# An antibody Fv against DNA polymerase III subunit delta

The binder covers a surface of helices and connecting loops on DNA polymerase III subunit delta from Anaerococcus sp. The heavy chain lies mainly across the helices, where charged and hydrophobic side chains mingle, and the light chain meets an adjoining loop.

Target sequence, possibly one domain of the protein: DEIVTAEDVKDQLNEILNLNIFNLTDALSTKDGKRSIEVYETMRKSGEDLFMIYHMIIRQVRNLIGIKSLGSRGFNDSFMQKALGISPFELRKVKGFARNFSLEELFSLHDTLFDMEVRQKSGSFDMDLEIKILIGKIIK

Starting Fv: VH: QVQLQESGPGLVKPSETLSLTCAVSGYSISSLYNWGWIRQPPGKGLEWIGSIEFYGGTVYNPSLKSRVTISVDTSKNQFSLKLSSVTAADTAVYYCAGQDFLEPGFGNWGQGTLVTVSS VL: QSVLTQPPSVSAAPGQKVTISCSGSSSDFDSFYVSWYQQLPGTAPKKLIYDDSKRPSGIPDRFSGSKSGTSATLGITGLQTGDEADYYCGTGDIGGRYVFGGGTKLEIK

Structure prediction before any mutation:
């Protein structure tokens, strides 16, 4: 007897469409190079939006930075969920992943991602190639 | 396992600068630890002086902020405390300590070094 | 302006249990994990509890922590003479500072 709104349908579709992207960001976050390439190539073959993939990678890098910064200051999980806008489930996963990265590494990755956005606007830019290079940088 | 060791003069004259160094071994100073200085006057409680975060930012106890500088030397894997214009009230055991983002609170401590401010 | 208030001392007999309280003065106390520290005479403090209630590796389960509202509690059961020490709570605050409680001396008869 619930009325399904357009926003409800959009929310459910976003969750379904994000399943493969979480498989990718999880593989990246555990530095699993073989799995990362396999998931990325599967997403490419299925026609996934490469700019969506880019944005989800930078979102993961920002979440990792946020957890390390807020956690080192003693903020609890409830505060971090609210501040980062993530669920308890995602927070638990990202906290586990955070051990695999230094803040120096994460800031370097963030700078790389920002530079990709700037260069994308300059016209001579191959997002597929840039993501493959980025994957190589993350897993090393 | 992370080990911290304080070093520096045990006696400092009033109005001079107290200067201590914490050597870190078993872990890189540029990693995710938050590195702090804590002091304890004889017979009294713990007072946090300040901390330096991985990326070089510092936060200081407001009551001491105008007199405190904390810095990092990554090439030596050390961080340092300078406290200027000391008085007898600055006599204390000084500890360096670190906290991990996944187990917050200072979990690794140096053994402490007594600094006496006296003429 | 965060202040953590602890009783100055508590006492109990060997084998009994004791609790030590830590009261936060600010509304942001709920946003931060509480840690507990043990300082044996003449030694550096040692972290006993983090994340309100978790024990670092090597800390026996007779040490426990909890937090409710603006108060946190350290519990110690099966008291031993070696537990005679000063105990401190500590938290971060919204300004990025760290704050210790005033400390509680545990005396064992």
């Amino acid at each position: 007897d619930e009325i399904v709104t357009a926003e409800d349908v959009k929310d459910q579709l976003n969750e379904i469409l994000n399943l493969n992207i979480f498989n990718l960001t999880d593989a990246l976050s555990t530095k699993d190079g073989k799995r990362s390439i396999e998931v990325y190539e599967t997403m490419r073959k299925s026609g996934e939006d490469l700019f969506m993939i880019y944005h989800m990678i930078i979102r993961q890098v920002r979440n990792l930075i946020g957890i390390k910064s807020l956690g080192s200051r003693g903020f609890n999980d409830s505060f971090m969920q609210k501040a980062l806008g993530i669920s308890p489930f995602e927070l638990r996963k990202v906290k586990g992943f955070a051990r695999n990265f230094s803040l120096e590494e994460l800031f370097s990755l963030h700078d790389t991602l920002f530079d990709m956005e700037v260069r994308q606007k300059s016209g001579s830019f191959d997002m597929d190639l840039e993501i493959k290079i980025l994957i190589g940088k993350i897993i090393k | 396992q992370v080990q911290l060791q304080e070093s520096g003069p045990g006696l400092v004259k009033p109005s001079e600068t107290l200067s201590l160094t914490c050597a870190v071994s078993g872990y890189s100073i540029s990693s995710l630890y938050n590195w702090g200085w804590i002091r304890q006057p004889p017979g009294k409680g713990l007072e946090w002086i300040g901390s330096i975060e991985f990326y070089g930012g510092t936060v200081y106890n407001p009551s001491l902020k105008s007199r405190v500088t904390i810095s990092v030397d990554t090439s030596k894997n050390q961080f340092s405390l300078k406290l200027s214009s000391v008085t007898a009230a600055d006599t204390a055991v000084y500890y360096c300590a670190g906290q991990d983002f996944l187990e917050p609170g200072f979990g690794n401590w140096g053994q402490g070094t007594l600094v006496t401010v006296s003429s | 302006q965060s202040v953590l208030t602890q009783p100055p001392s508590v006492s109990a007999a060997p084998g009994q249990k004791v609790t030590i309280s830590c009261s936060g003065s600010s509304s942001d106390f709920d946003s931060f994990y509480v840690s507990w520290y043990q300082q044996l005479p003449g030694t550096a403090p040692k972290k006993l509890i983090y994340d309100d209630s978790k024990r670092p590796s090597g800390i026996p389960d007779r040490f426990s922590g909890s937090k409710s509202g603006t108060s946190a509690t350290l519990g110690i059961t099966g008291l031993q003479t070696g537990d005679e020490a000063d105990y401190y709570c500590g938290t971060g605050d919204i300004g990025g500072r760290y704050v210790f409680g005033g400390g509680t001396k545990l005396e064992i008869k």

All structures and binding effects described here are computed, and none is measured. Residues are numbered sequentially along each chain, without an antibody numbering scheme. Each round makes substitutions in the template, the best design so far, and is judged against it.

## The helical face and the G74–N76 loop

In round 1, heavy-chain L102→E is predicted to leave binding about the same. The leucine rests against target K95 and R99, whereas the glutamate forms a salt bridge with R99 alone. The new charge pair may simply repay the lost packing. The template keeps its leucine.

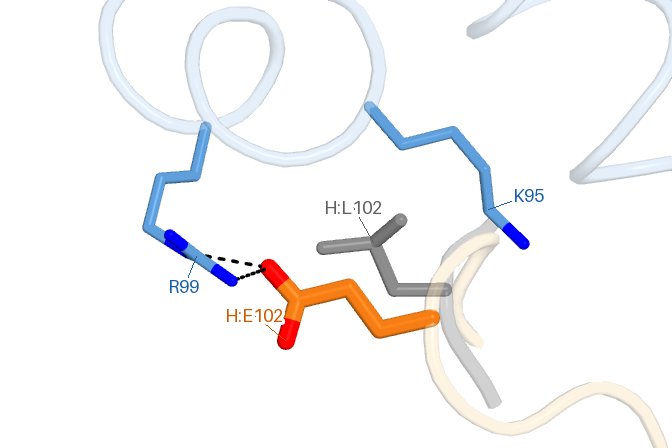
Heavy-chain L102→E beside target K95 and R99, with the old side chain in gray, the new one in orange and target residues in blue. Each close-up shows one of several predicted models, with close polar atoms joined by dashes; a bond that most other predictions lack is treated as absent in the text.

Round 2 combines heavy-chain L32→V with light-chain F32→N and G92→Y, and is computed to be strongly unfavorable. In the template, the leucine lies against target K68, S102 and L103, the phenylalanine covers target G74 and F75, and the glycine grazes target R73. The variant cannot be placed reliably on the target, so its contacts are unknown. Lost hydrophobic packing is a plausible cause, but no single substitution can be blamed. None is kept.

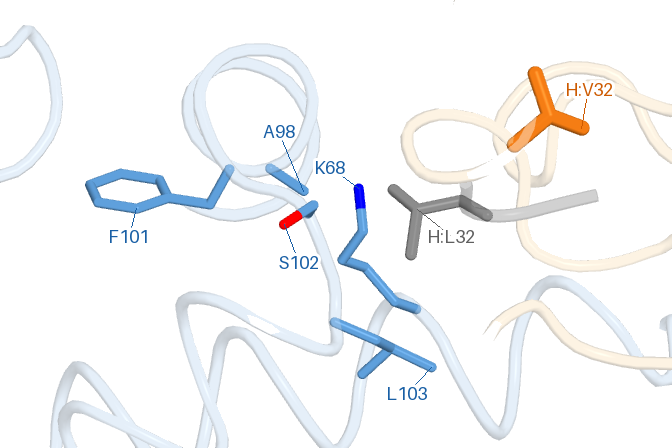
Heavy-chain L32→V with target K68, A98, F101, S102 and L103.

Light-chain Y33→R, alone in round 3, is predicted to diminish binding greatly. The tyrosine makes a backbone-to-backbone hydrogen bond with target G74, packs against F75 and N76, and hydrogen-bonds to D77. Arginine might seem a natural partner for that aspartate, yet no dependable binding arrangement emerges. Perhaps a long, charged side chain fits poorly where the two backbones run so close. The tyrosine stays.

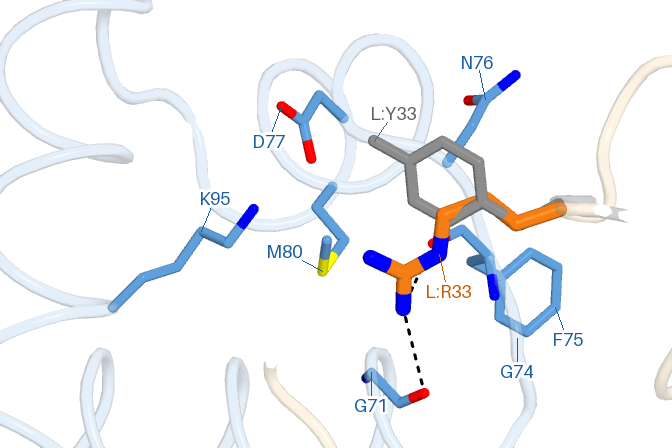
Light-chain Y33→R with target G71, G74, F75, N76, D77, M80 and K95.

Round 4 brings heavy-chain L32→Q with light-chain Y33→N and G96→Y, and is about level with the template by the score. The glutamine loses the leucine's packing. The asparagine keeps the backbone bond to target G74 and the contact with N76, and hydrogen-bonds to the backbone of G74 and F75, though no longer to D77. The new tyrosine lies on target R73 and F75, where glycine hardly reaches R73.

Elsewhere, heavy-chain N34 gains contact with target S72, and light-chain I94 leaves target F75. Gains and losses may cancel. A small neutral residue thus seems tolerable at light-chain position 33, at least in this company. The template is unchanged.

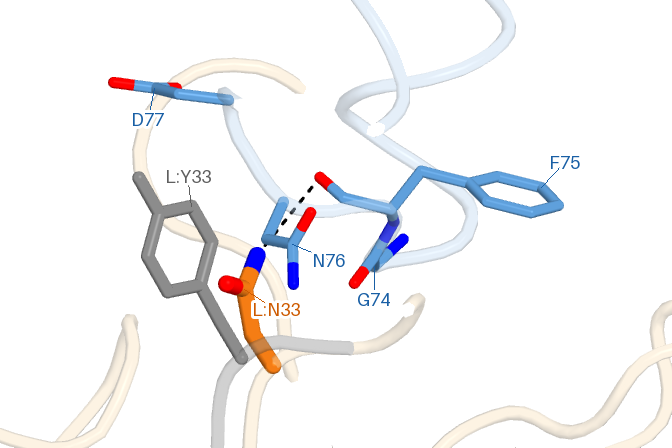
Light-chain Y33→N with target G74, F75, N76 and D77.

## Around target K68 and S72

Round 5 makes heavy-chain Y33→D, which is predicted to boost binding. This tyrosine has no consistent contact with the target, while the aspartate sits against target K68, S72 and L103 and forms a salt bridge with K68. Heavy-chain Q99 also gains a hydrogen bond to the backbone of target S72, and heavy-chain L32 loses its packing on target K68 and L103. A short acid appears well placed to meet the lysine's positive charge, and it enters the template.

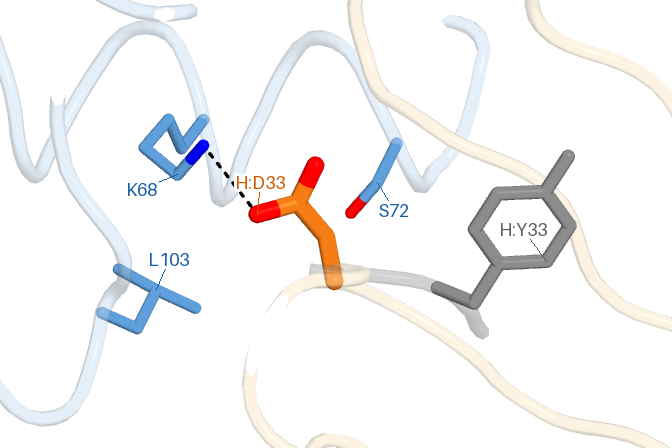
Heavy-chain Y33→D with target K68, S72 and L103.

In round 6, heavy-chain D33→Y and F101→Y with light-chain D93→Y are inferior by the score. In the template, heavy-chain F101 nestles among target I67, K68, G71, S72, A98 and R99, while light-chain D93 only brushes target F75. The variant's position is too uncertain for its contacts to be read. Undoing the salt bridge to target K68 could explain the decline, so little can be concluded about the other substitutions. All are discarded.

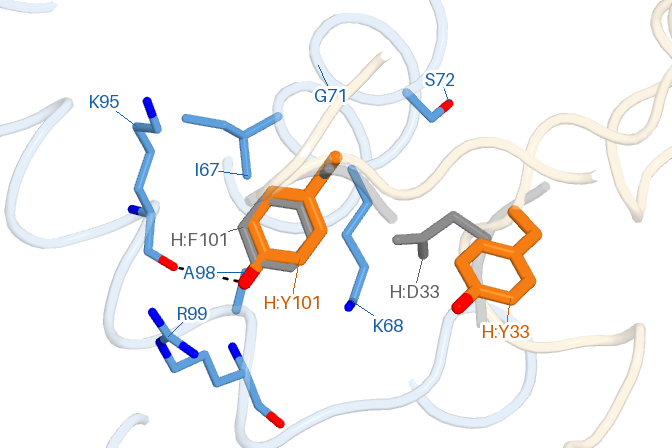
Heavy-chain F101→Y and D33→Y with target I67, K68, G71, S72, K95, A98 and R99.

Heavy-chain N34→L with light-chain D52→N and I94→L, in round 7, is computed to be favorable. Where heavy-chain N34 scarcely meets target S72, leucine packs against both S72 and R73. Light-chain position 52 has no stable target contact before or after, and light-chain position 94 goes from packing on target F75 to skimming F75 and F79. The heavy-chain leucine may help by covering the nonpolar stretch of the arginine's side chain, but its effect is not isolated. All three are carried forward.

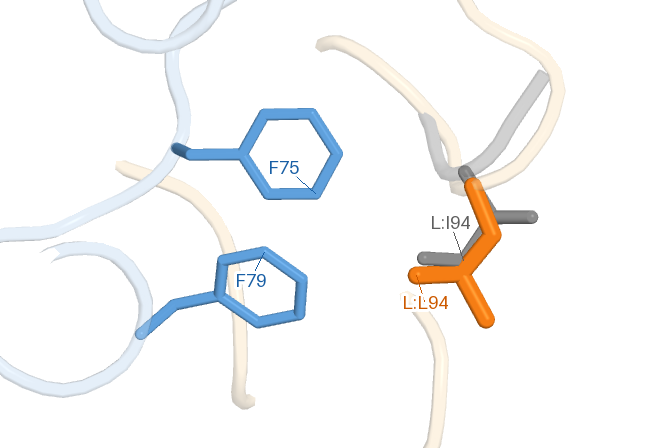
Light-chain I94→L with target F75 and F79.

## The heavy-chain loops facing R99, L103 and K68

Round 8 tries heavy-chain L102→A, which is superior by the score. The leucine packs against target R99, whereas alanine just reaches it, and heavy-chain Q99 loses its hydrogen bond to target S72. These contacts do not explain the gain. Together with round 1, the result suggests that a large hydrophobic residue is unnecessary here. Alanine joins the template.

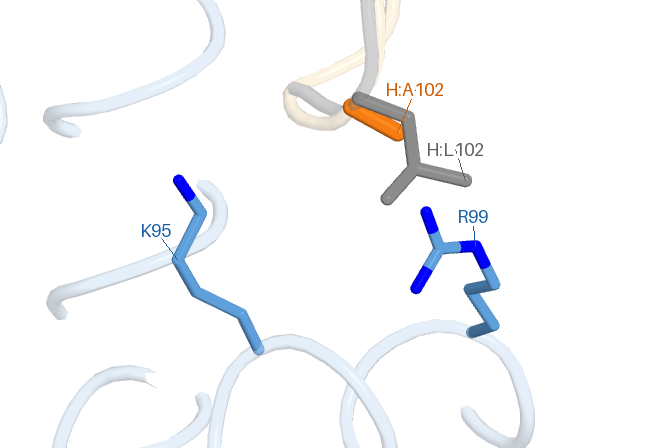
Heavy-chain L102→A with target K95 and R99.

In round 9, heavy-chain L32→G is predicted to boost binding. By now the leucine has no lasting target contact, and glycine only grazes target L103. The larger changes lie nearby: heavy-chain F54 settles onto target L103 and F107, while heavy-chain E53 loses a hydrogen bond to target S69. Removing the side chain, or freeing the backbone, may let the aromatic ring reach this hydrophobic patch. The glycine is kept.

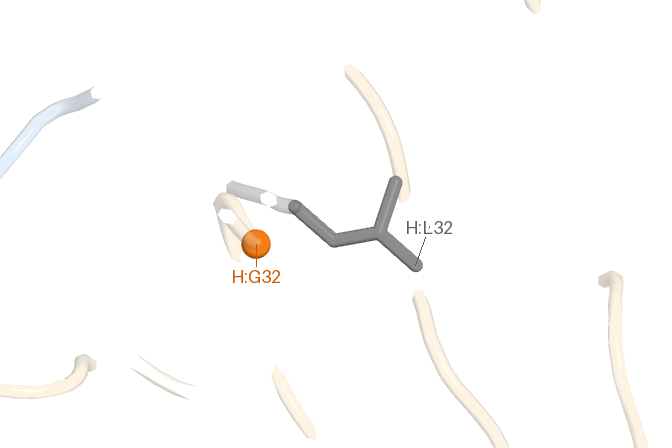
Heavy-chain L32→G, with no target residue close enough to be drawn.

Heavy-chain D33→N, in round 10, is computed to be unfavorable. Asparagine retains the packing against target K68 and S72 but loses the salt bridge. Because the two side chains are nearly the same shape, the comparison points to charge as the useful feature. Aspartate remains.

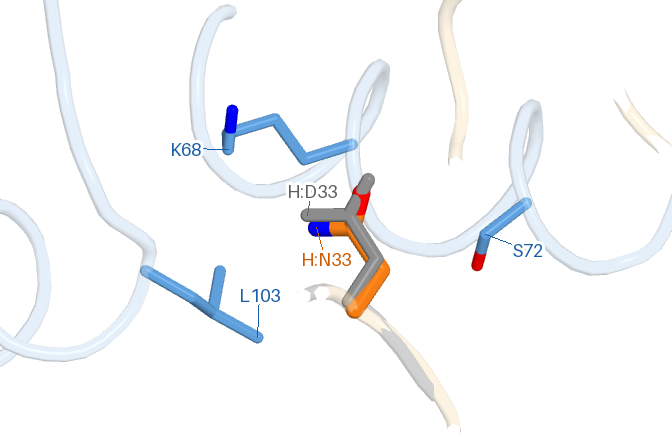
Heavy-chain D33→N with target K68, S72 and L103.

## The cleft between helices and its surroundings

Round 11 joins heavy-chain F101→M and A102→N to light-chain Y33→W, and is far inferior by the score. Methionine keeps contact with target K68, G71, K95 and A98 but loses I67, S72 and R99. The asparagine packs against target R99, which alanine only brushes. Tryptophan preserves the backbone bond to target G74, but exchanges tyrosine's hydrogen bonding with D77 for packing there and a bond to the F75 backbone. Poorer filling of the cleft and altered loop contacts could both contribute. The template stands.

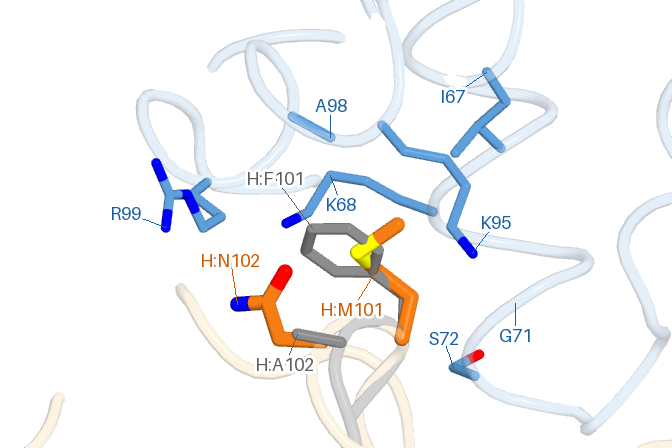
Heavy-chain F101→M and A102→N with target I67, K68, G71, S72, K95, A98 and R99.

In round 12, heavy-chain E53→D and Y55→R with light-chain R97→G are computed to be favorable. Shortening the glutamate removes its salt bridge with target R73 and leaves no regular contact. The new arginine lies against target F107, as the tyrosine does. Light-chain R97 has no firm target contact, and glycine there lightly touches target R73. The contacts offer no clear reason for the gain, though they show that a design can advance while losing a salt bridge. All three enter the template.

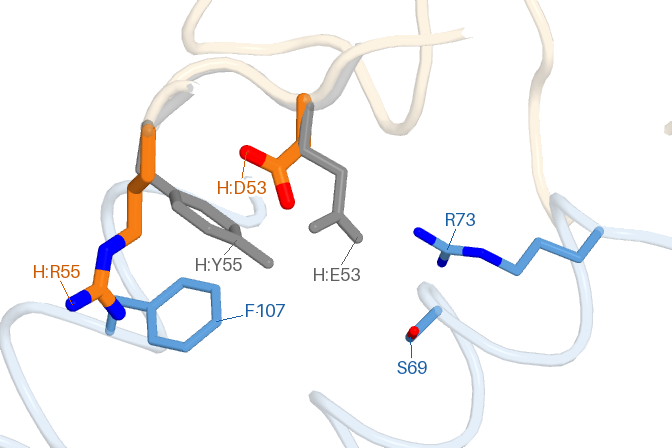
Heavy-chain Y55→R and E53→D with target S69, R73 and F107.

Round 13 makes heavy-chain F101→I alone, and it is predicted to diminish binding sharply. Phenylalanine spans target I67, K68, G71, S72, A98 and R99, whereas isoleucine reaches only K68 and G71. Hydrophobicity alone seems insufficient: the broad, flat ring probably bridges the two helices in a way that a shorter, branched side chain cannot. Phenylalanine is retained.

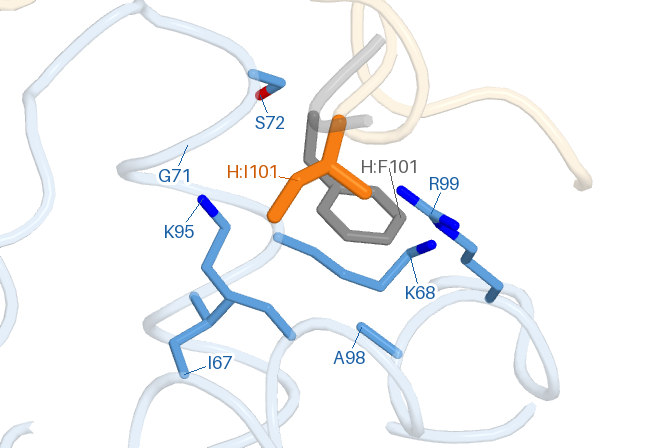
Heavy-chain F101→I with target I67, K68, G71, S72, K95, A98 and R99.

Heavy-chain S30→Y with light-chain F32→A and G92→L, in round 14, is computed to be highly unfavorable. The tyrosine still touches target E104 but lacks serine's hydrogen bond to it. Alanine only skims the target loop, where phenylalanine covers G74 and F75. The leucine adds packing on target R73 and F75, heavy-chain F101 gains target K95, and light-chain Y33 gains a hydrogen bond to the backbone of target D77. These additions apparently cannot offset the losses, and nothing is kept.

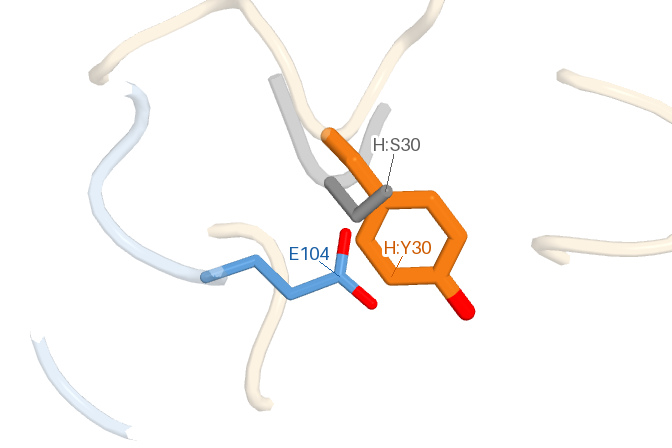
Heavy-chain S30→Y with target E104.

## The interface as a whole

The best design is the template from round 12, which is far superior to the start by the score and has a confidently predicted interface. It carries heavy-chain L32→G, Y33→D, N34→L, E53→D, Y55→R and L102→A, and light-chain D52→N, I94→L and R97→G.

Final Fv: VH: QVQLQESGPGLVKPSETLSLTCAVSGYSISSGDLWGWIRQPPGKGLEWIGSIDFRGGTVYNPSLKSRVTISVDTSKNQFSLKLSSVTAADTAVYYCAGQDFAEPGFGNWGQGTLVTVSS VL: QSVLTQPPSVSAAPGQKVTISCSGSSSDFDSFYVSWYQQLPGTAPKKLIYDNSKRPSGIPDRFSGSKSGTSATLGITGLQTGDEADYYCGTGDLGGGYVFGGGTKLEIK

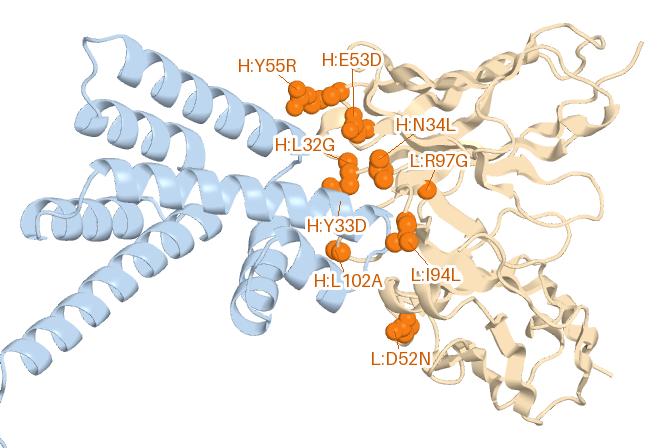
The whole final complex, with the target in pale blue, the binder in pale orange and side chains that differ from the start as orange spheres.

On the helices, the predictions favor phenylalanine at heavy-chain 101 to span the cleft, aspartate at heavy-chain 33 to pair with target K68, and small residues at heavy-chain 32 and 102. Each preference is supported by a single substitution. Heavy-chain S30 hydrogen-bonds to target E104, and heavy-chain L34, F54 and R55 supply further packing, though their separate contributions are untested.

On the loop, the predictions favor light-chain Y33, with its backbone bonded to target G74, and light-chain F32 covering target G74 and F75. They argue against arginine at light-chain 33, loss of the negative charge at heavy-chain 33, and an aliphatic replacement for heavy-chain F101. Removing the ring of light-chain F32 also looks risky: both designs that do so fall far in predicted binding, although each carries other substitutions too.